The starting design is a 76-residue minibinder with two long helices, modelled against a DUF2513 domain-containing protein from Acidobacteriota.

Target: MDAYHKVLVKIYEITGGKDNVDVDFADLLKKEGFFPSIEDIKSYLSSESWIAETSRVNIVRITHWGVAEAKRSLSNAPDPKTAIEKETRTLVNAAKDLALMAEELSGAPAKDKVKAIEAKLAAIGELVEKVKANL

Starting design: SKEEKEREYEIKMLQKNIAYLSKKIEEFLAYEKKYKGNGKPSKKDEEEYDRKLLDYYTLKRKHRDAKERLEELQNQ

Computed backbone of the complex, before any changes:
Amino acid sequence: MDAYHKVLVKIYEITGGKDNVDVDFADLLKKEGFFPSIEDIKSYLSSESWIAETSRVNIVRITHWGVAEAKRSLSNAPDPKTAIEKETRTLVNAAKDLALMAEELSGAPAKDKVKAIEAKLAAIGELVEKVKANL
Amino acid sequence: SKEEKEREYEIKMLQKNIAYLSKKIEEFLAYEKKYKGNGKPSKKDEEEYDRKLLDYYTLKRKHRDAKERLEELQNQ
């Protein structure tokens, strides 16, 4: 799935497919790691008519065409339990963070690194509980 | 081809995002140096540091993932 469709699917998820929900496009792209490409992505999605810009800077809405394209993109995957897929992807990323934190602790032990690991473990526990609740 | 254009686009996006992530990582490291170089931190300052340290590890992981993906695409 390319970056355009990743962002479009995120907008679809945020709006629930409704064309009257405002989305903070800049905030979304910062969270997804695409912020430096905000103008390119916004221009592409607008040129395809998948989003509509509002009068507010970087506030967008998904269109009916965008909803259809997001659904088409999702239908090429196994029956998407979007909440479960999102939660398990988040869990995988948290585990990668933890591994990196452990590597850095091993290389230069420090109390603040242990404290960070404890916080990440608590967050992982919460993610596991959410996954269990949706199974 | 469509696939070739998508690959070229992803490479350009990854390069931009890697530069952004590198800048954010460097910003944290400068902040951390100042934080640790100061005397006894307040509780508020310590809590802010703890939050930023967690964010820093997420930034490093995203940076590593982006570099790995870029290498994968460039070796196709």

The binder's second helix lies across a helical surface of the target. Its Leu53, Leu54 and Tyr57 pack against target Met101, Glu104, Asp112, Ala116 and Ala119, with salt bridges on either side. All structures are computed, and the effect of each substitution is inferred from those predictions rather than measured. Each round modifies the best design so far, called the parent.

## Round 1

Binder leucine 54, which rests on target Ala116 and Ala119, is changed to glutamate. Predicted binding is sharply reduced, and no reliable pose emerges. Two alanine methyl groups probably offer nothing to offset the burial of a carboxylate.

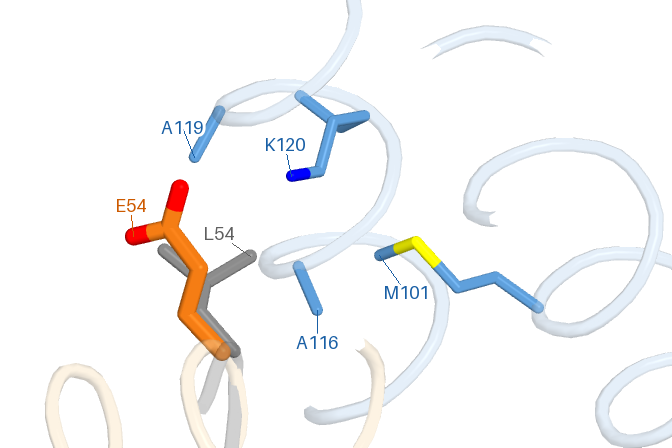
Leucine 54 to glutamate, overlaid on the parent's pose near Met101, Ala116, Ala119 and Lys120, with the old side chain gray, the new one orange and target residues blue. In every panel, a dashed line is a polar contact in that particular model; only those that persist from model to model count as bonds in the text.

## Round 2

The substitution is tyrosine 49 to leucine, at a position that packs against and hydrogen-bonds to target Asp112. The variant is predicted to bind worse, and its placement is uncertain. Leucine has no hydroxyl to offer the aspartate, which may explain the loss.

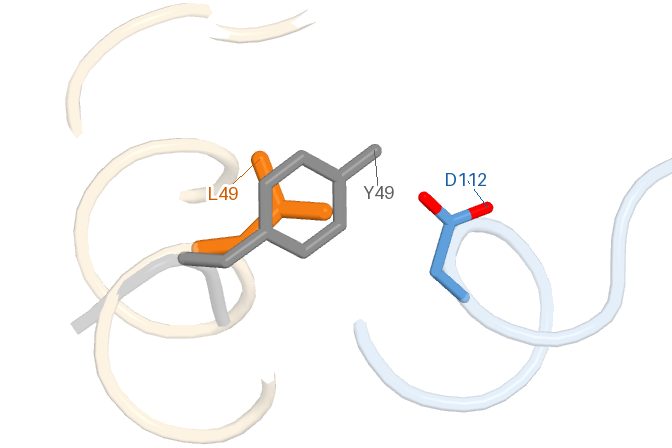
Tyrosine 49 to leucine, beside target Asp112.

## Round 3

Two salt-bridging residues change: glutamate 46 to serine and arginine 64 to tyrosine. Their partners are target Lys115 and Glu103, respectively. The pair is computed to be unfavorable and leaves the pose unresolved. Lost charge pairing is a plausible cause, but neither substitution is isolated.

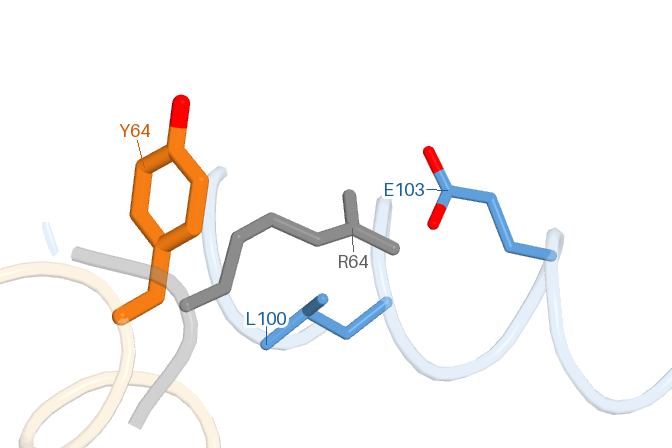
Arginine 64 to tyrosine, near target Leu100 and Glu103.

## Round 4

Glutamate 46 to serine, at the bridge to target Lys115, is combined with asparagine 17 to glutamate, at a first-helix position lacking stable contacts. Predicted binding is essentially unchanged, and the parent is kept. Ser46 has no consistent partner, while Glu17 meets target Phe34. Binder Tyr9 and Tyr20 also reach target Tyr4, Lys30 and Gly33, suggesting a different placement.

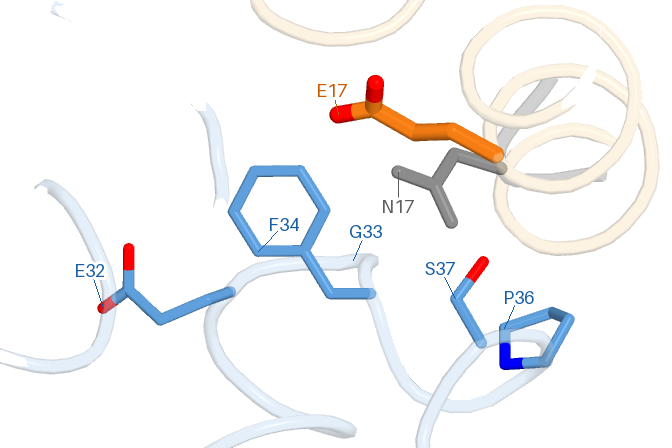
Asparagine 17 to glutamate, with target Glu32, Gly33, Phe34, Pro36 and Ser37.

## Round 5

Lysine 60 lies along target Glu104 and forms a salt bridge with it. Changing it to phenylalanine greatly reduces predicted binding, and the complex cannot be modelled with confidence. The acidic site appears to suit a flexible cation better than a bulky, neutral ring.

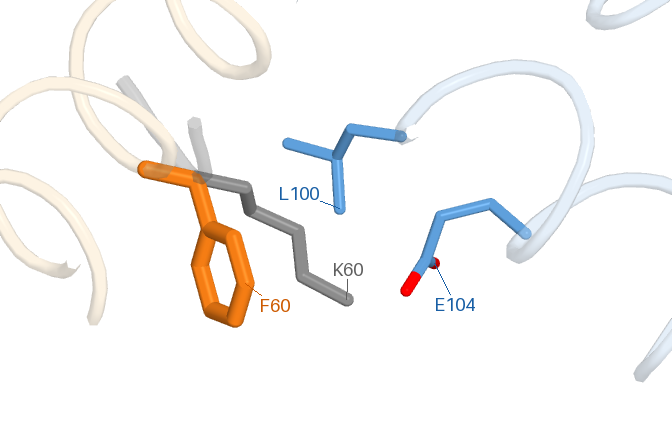
Lysine 60 to phenylalanine, near target Leu100 and Glu104.

## Round 6

Alanine 66, on the second helix and without a lasting target contact, becomes lysine. Predicted binding is improved, and this variant becomes the parent. Lys66 hydrogen-bonds to Ser49 in a target loop, its length presumably spanning a gap that alanine cannot.

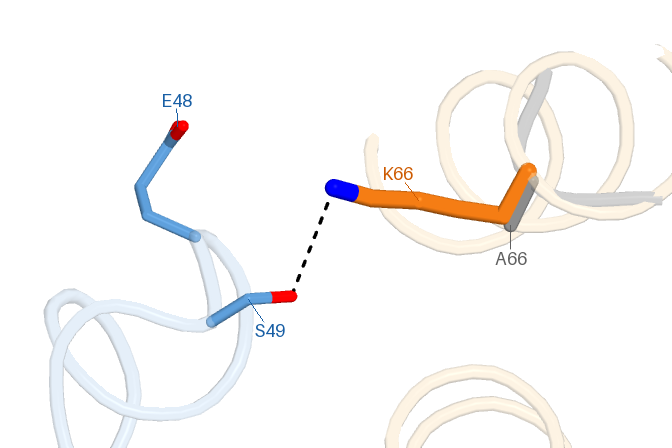
Alanine 66 to lysine, with the old binder overlaid on the new pose near target Glu48 and Ser49.

## Round 7

In the new parent, binder Asn17 also hydrogen-bonds to target Ser49. The substitution is asparagine 17 to glycine. It is computed to be favorable and is carried forward. Gly17 only grazes Ser49, so the contacts do not explain the gain; removing the side chain may let the first helix settle more comfortably.

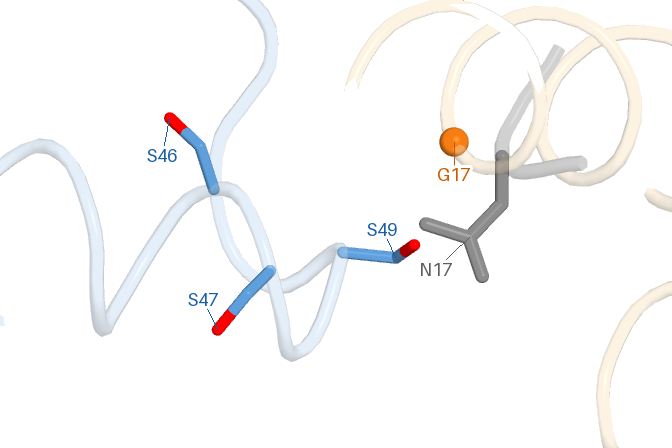
Asparagine 17 to glycine, near target Ser46, Ser47 and Ser49.

## Round 8

Glutamate 10, which leans on target Trp65, is shortened to aspartate. Predicted binding stays about level, and the substitution is not retained. Asp10 keeps the packing and adds a hydrogen bond to Trp65, while binder Met13 reaches target Thr63. Binder Tyr20 loses a hydrogen bond to target Ser43, perhaps cancelling these gains.

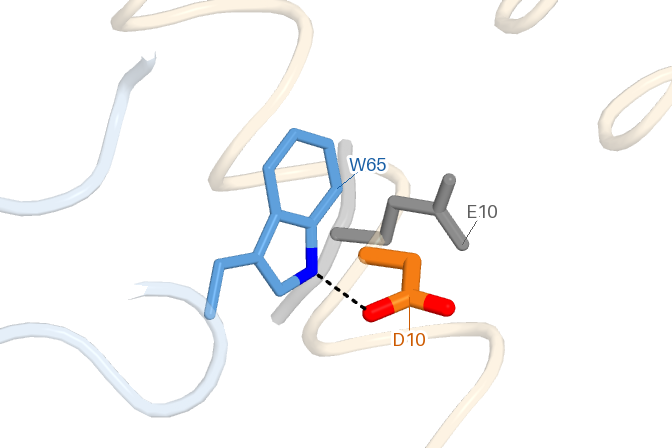
Glutamate 10 to aspartate, beside target Trp65.

## Round 9

This round pairs arginine 61 to glutamine with lysine 66 to threonine. Arg61 packs against target Asn93 and Lys96 and bridges to Asp97, while Lys66 bonds to Ser49. The variant is predicted to bind much worse, with no dependable pose. Both replacements are shorter and neutral, so either could forfeit a polar anchor.

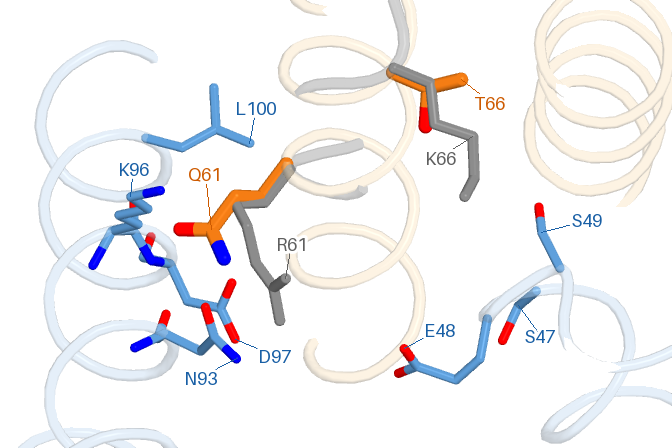
Arginine 61 to glutamine and lysine 66 to threonine, overlaid on the parent's pose near target Ser47, Glu48, Ser49, Asn93, Lys96, Asp97 and Leu100.

## Round 10

Lysine 62 is changed to isoleucine. The lysine packs against target Ser47, hydrogen-bonds to it and pairs with Glu48. Predicted binding is strongly reduced, and the binder's position becomes uncertain. Isoleucine can supply neither polar interaction, the likely reason.

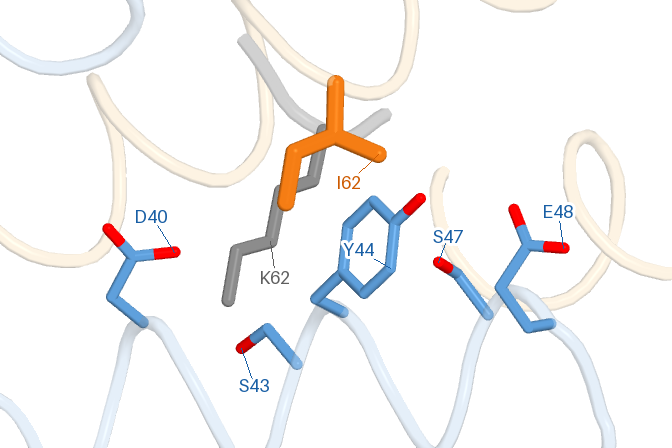
Lysine 62 to isoleucine, with target Asp40, Ser43, Tyr44, Ser47 and Glu48.

## Round 11

Aspartate 50 to glutamate, at a salt bridge with target Lys115, accompanies leucine 54 to glutamate, over target Ala116 and Ala119. The combination is computed to be highly unfavorable and yields no trustworthy pose. Glu54 alone had a similar effect in round 1 and could account for the result.

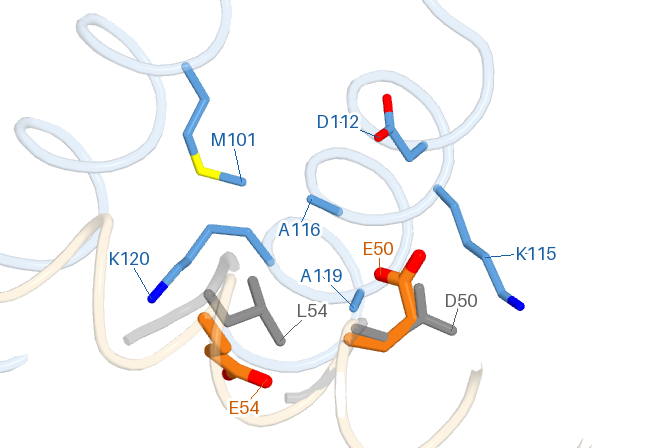
Leucine 54 and aspartate 50 to glutamate, overlaid on the parent's pose near target Met101, Asp112, Lys115, Ala116, Ala119 and Lys120.

## Round 12

The substitutions are tyrosine 57 to phenylalanine, against target Met101 and Glu104, and arginine 64 to leucine, at the bridge to Glu103. Predicted binding is little changed, so the parent stands. Phe57 keeps both contacts and adds Leu100, Leu64 finds no regular partner, and binder Glu6 bonds to target His64. The hydroxyl and the bridge may be dispensable, although opposing effects could cancel.

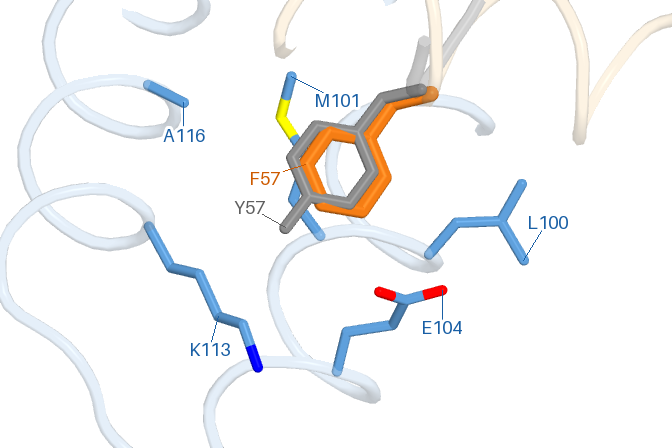
Tyrosine 57 to phenylalanine, among target Leu100, Met101, Glu104, Lys113 and Ala116.

## Round 13

Glutamate 10 to aspartate, against target Trp65, returns alongside tyrosine 56 to glycine, whose ring only brushes target Glu104. Predicted binding is greatly improved, and both substitutions enter the parent.

Asp10 again hydrogen-bonds to Trp65, while Gly56 makes no persistent contact. Binder Met13 gains packing with target Ser49 and Thr63, and binder Tyr57 with Leu100. Because Asp10 alone made little difference to the same parent, the gain seems to require Gly56, alone or in combination. Removing a peripheral ring may let its neighbors seat better.

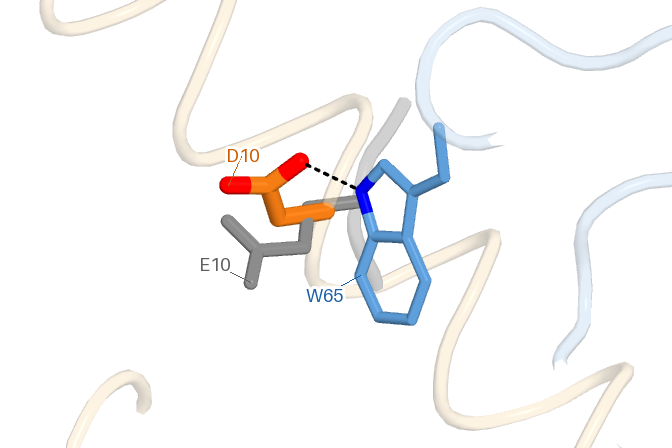
Glutamate 10 to aspartate, next to target Trp65.

## Round 14

Methionine 13, nestled among target Ser49, Thr63 and Trp65, becomes phenylalanine, and aspartate 50, paired with Lys115, becomes glutamate. This variant is predicted to bind worse. Glu50 preserves its bridge, but Phe13 loses Ser49. Binder Asp10 loses its bond to Trp65, while binder Tyr9 gains one to target Asp19. These shifts suggest a disturbance around the first helix.

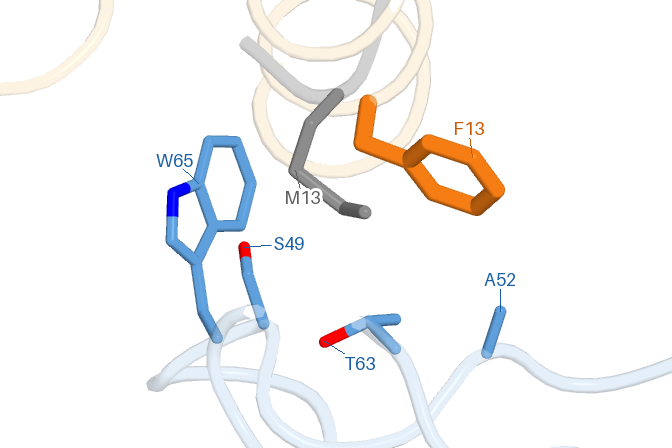
Methionine 13 to phenylalanine, near target Ser49, Ala52, Thr63 and Trp65.

## Round 15

Methionine 13 to phenylalanine is now made alone, at the same Ser49, Thr63 and Trp65 site. Predicted binding is reduced. The ring trades target Ser49 for Ala52, and the hydrogen bonds of binder Asp10 and Tyr9 change as in round 14. A rigid ring apparently fits less well than flexible methionine and unsettles its neighbors.

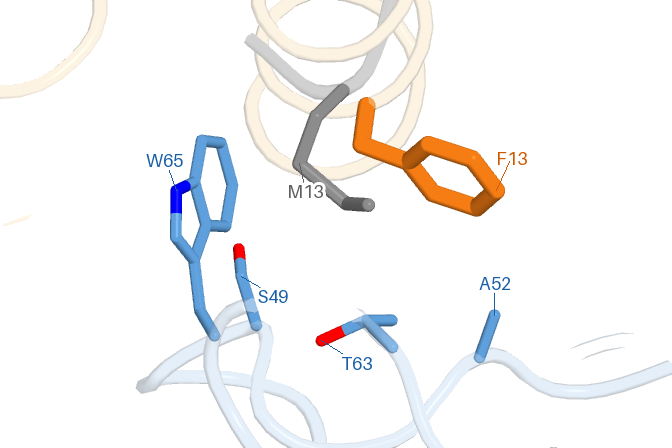
Methionine 13 to phenylalanine alone, with target Ser49, Ala52, Thr63 and Trp65.

## Round 16

Aspartate 10, which packs against and hydrogen-bonds to target Trp65, is changed to leucine. The substitution is computed to be unfavorable. Leu10 keeps only the packing, and binder Met13 loses target Ser49 and Thr63, although binder Glu6 gains a bond to His64. An acidic side chain may position this helix better; the hydrogen bond is unlikely to be the whole explanation, since gaining it in round 8 brought no net benefit.

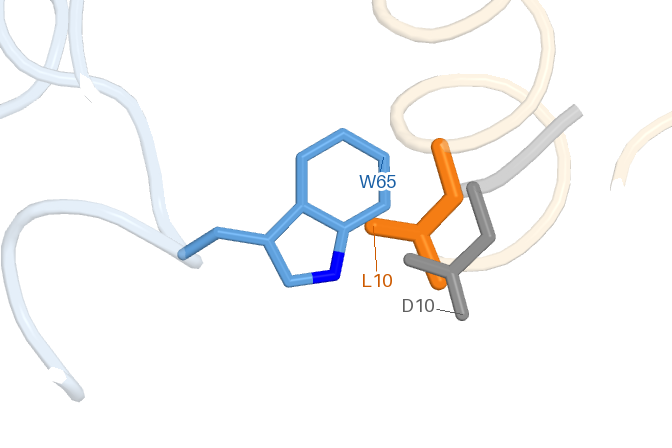
Aspartate 10 to leucine, beside target Trp65.

## Round 17

Tyrosine 9, which lies against target His64 and hydrogen-bonds to its backbone, becomes phenylalanine. The variant is predicted to bind far worse. The ring still touches His64 but the bond is gone, pointing to the hydroxyl as an important anchor.

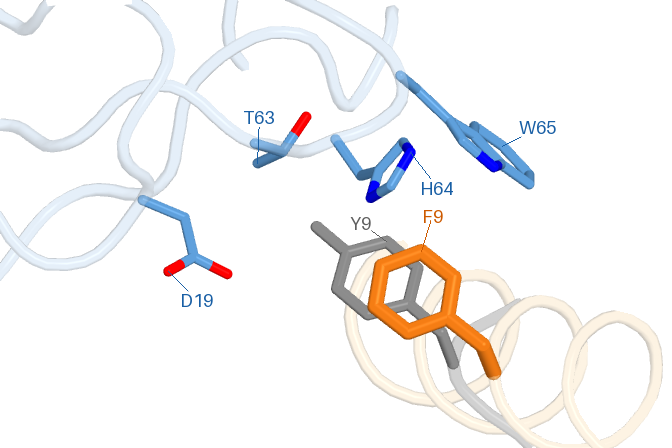
Tyrosine 9 to phenylalanine, with target Asp19, Thr63, His64 and Trp65.

## Final design and target preferences

The best design comes from round 13 and carries Asp10, Gly17, Gly56 and Lys66. It has a confidently modelled interface and is predicted to bind far better than the starting design.

Final design: SKEEKEREYDIKMLQKGIAYLSKKIEEFLAYEKKYKGNGKPSKKDEEEYDRKLLDGYTLKRKHRDKKERLEELQNQ

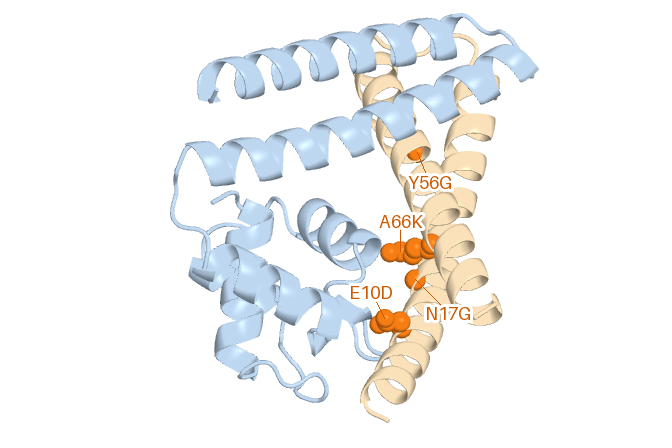
The final complex, with the target pale blue, the binder pale orange and side chains that differ from the start as orange spheres.

The predictions favor a binder that engages the target with both helices. On the first, they favor a tyrosine hydroxyl at 9 for the His64 backbone, aspartate over leucine at 10 beside Trp65, and methionine over phenylalanine at 13. On the second, they favor tyrosine at 49 for Asp112, leucine at 54 over Ala116, and lysines at 60, 62 and 66 for Glu104, Glu48 and Ser49. An aromatic ring at 57 and arginine at 61 also sit centrally, though neither was varied alone.

Glycine is favored at 17 and, together with Asp10, at 56, so added bulk or contacts need not help. The substitutions to avoid, by these predictions, place a charge on the alanine patch or trade the polar anchors at 9, 10, 49, 60 and 62 for purely hydrophobic side chains.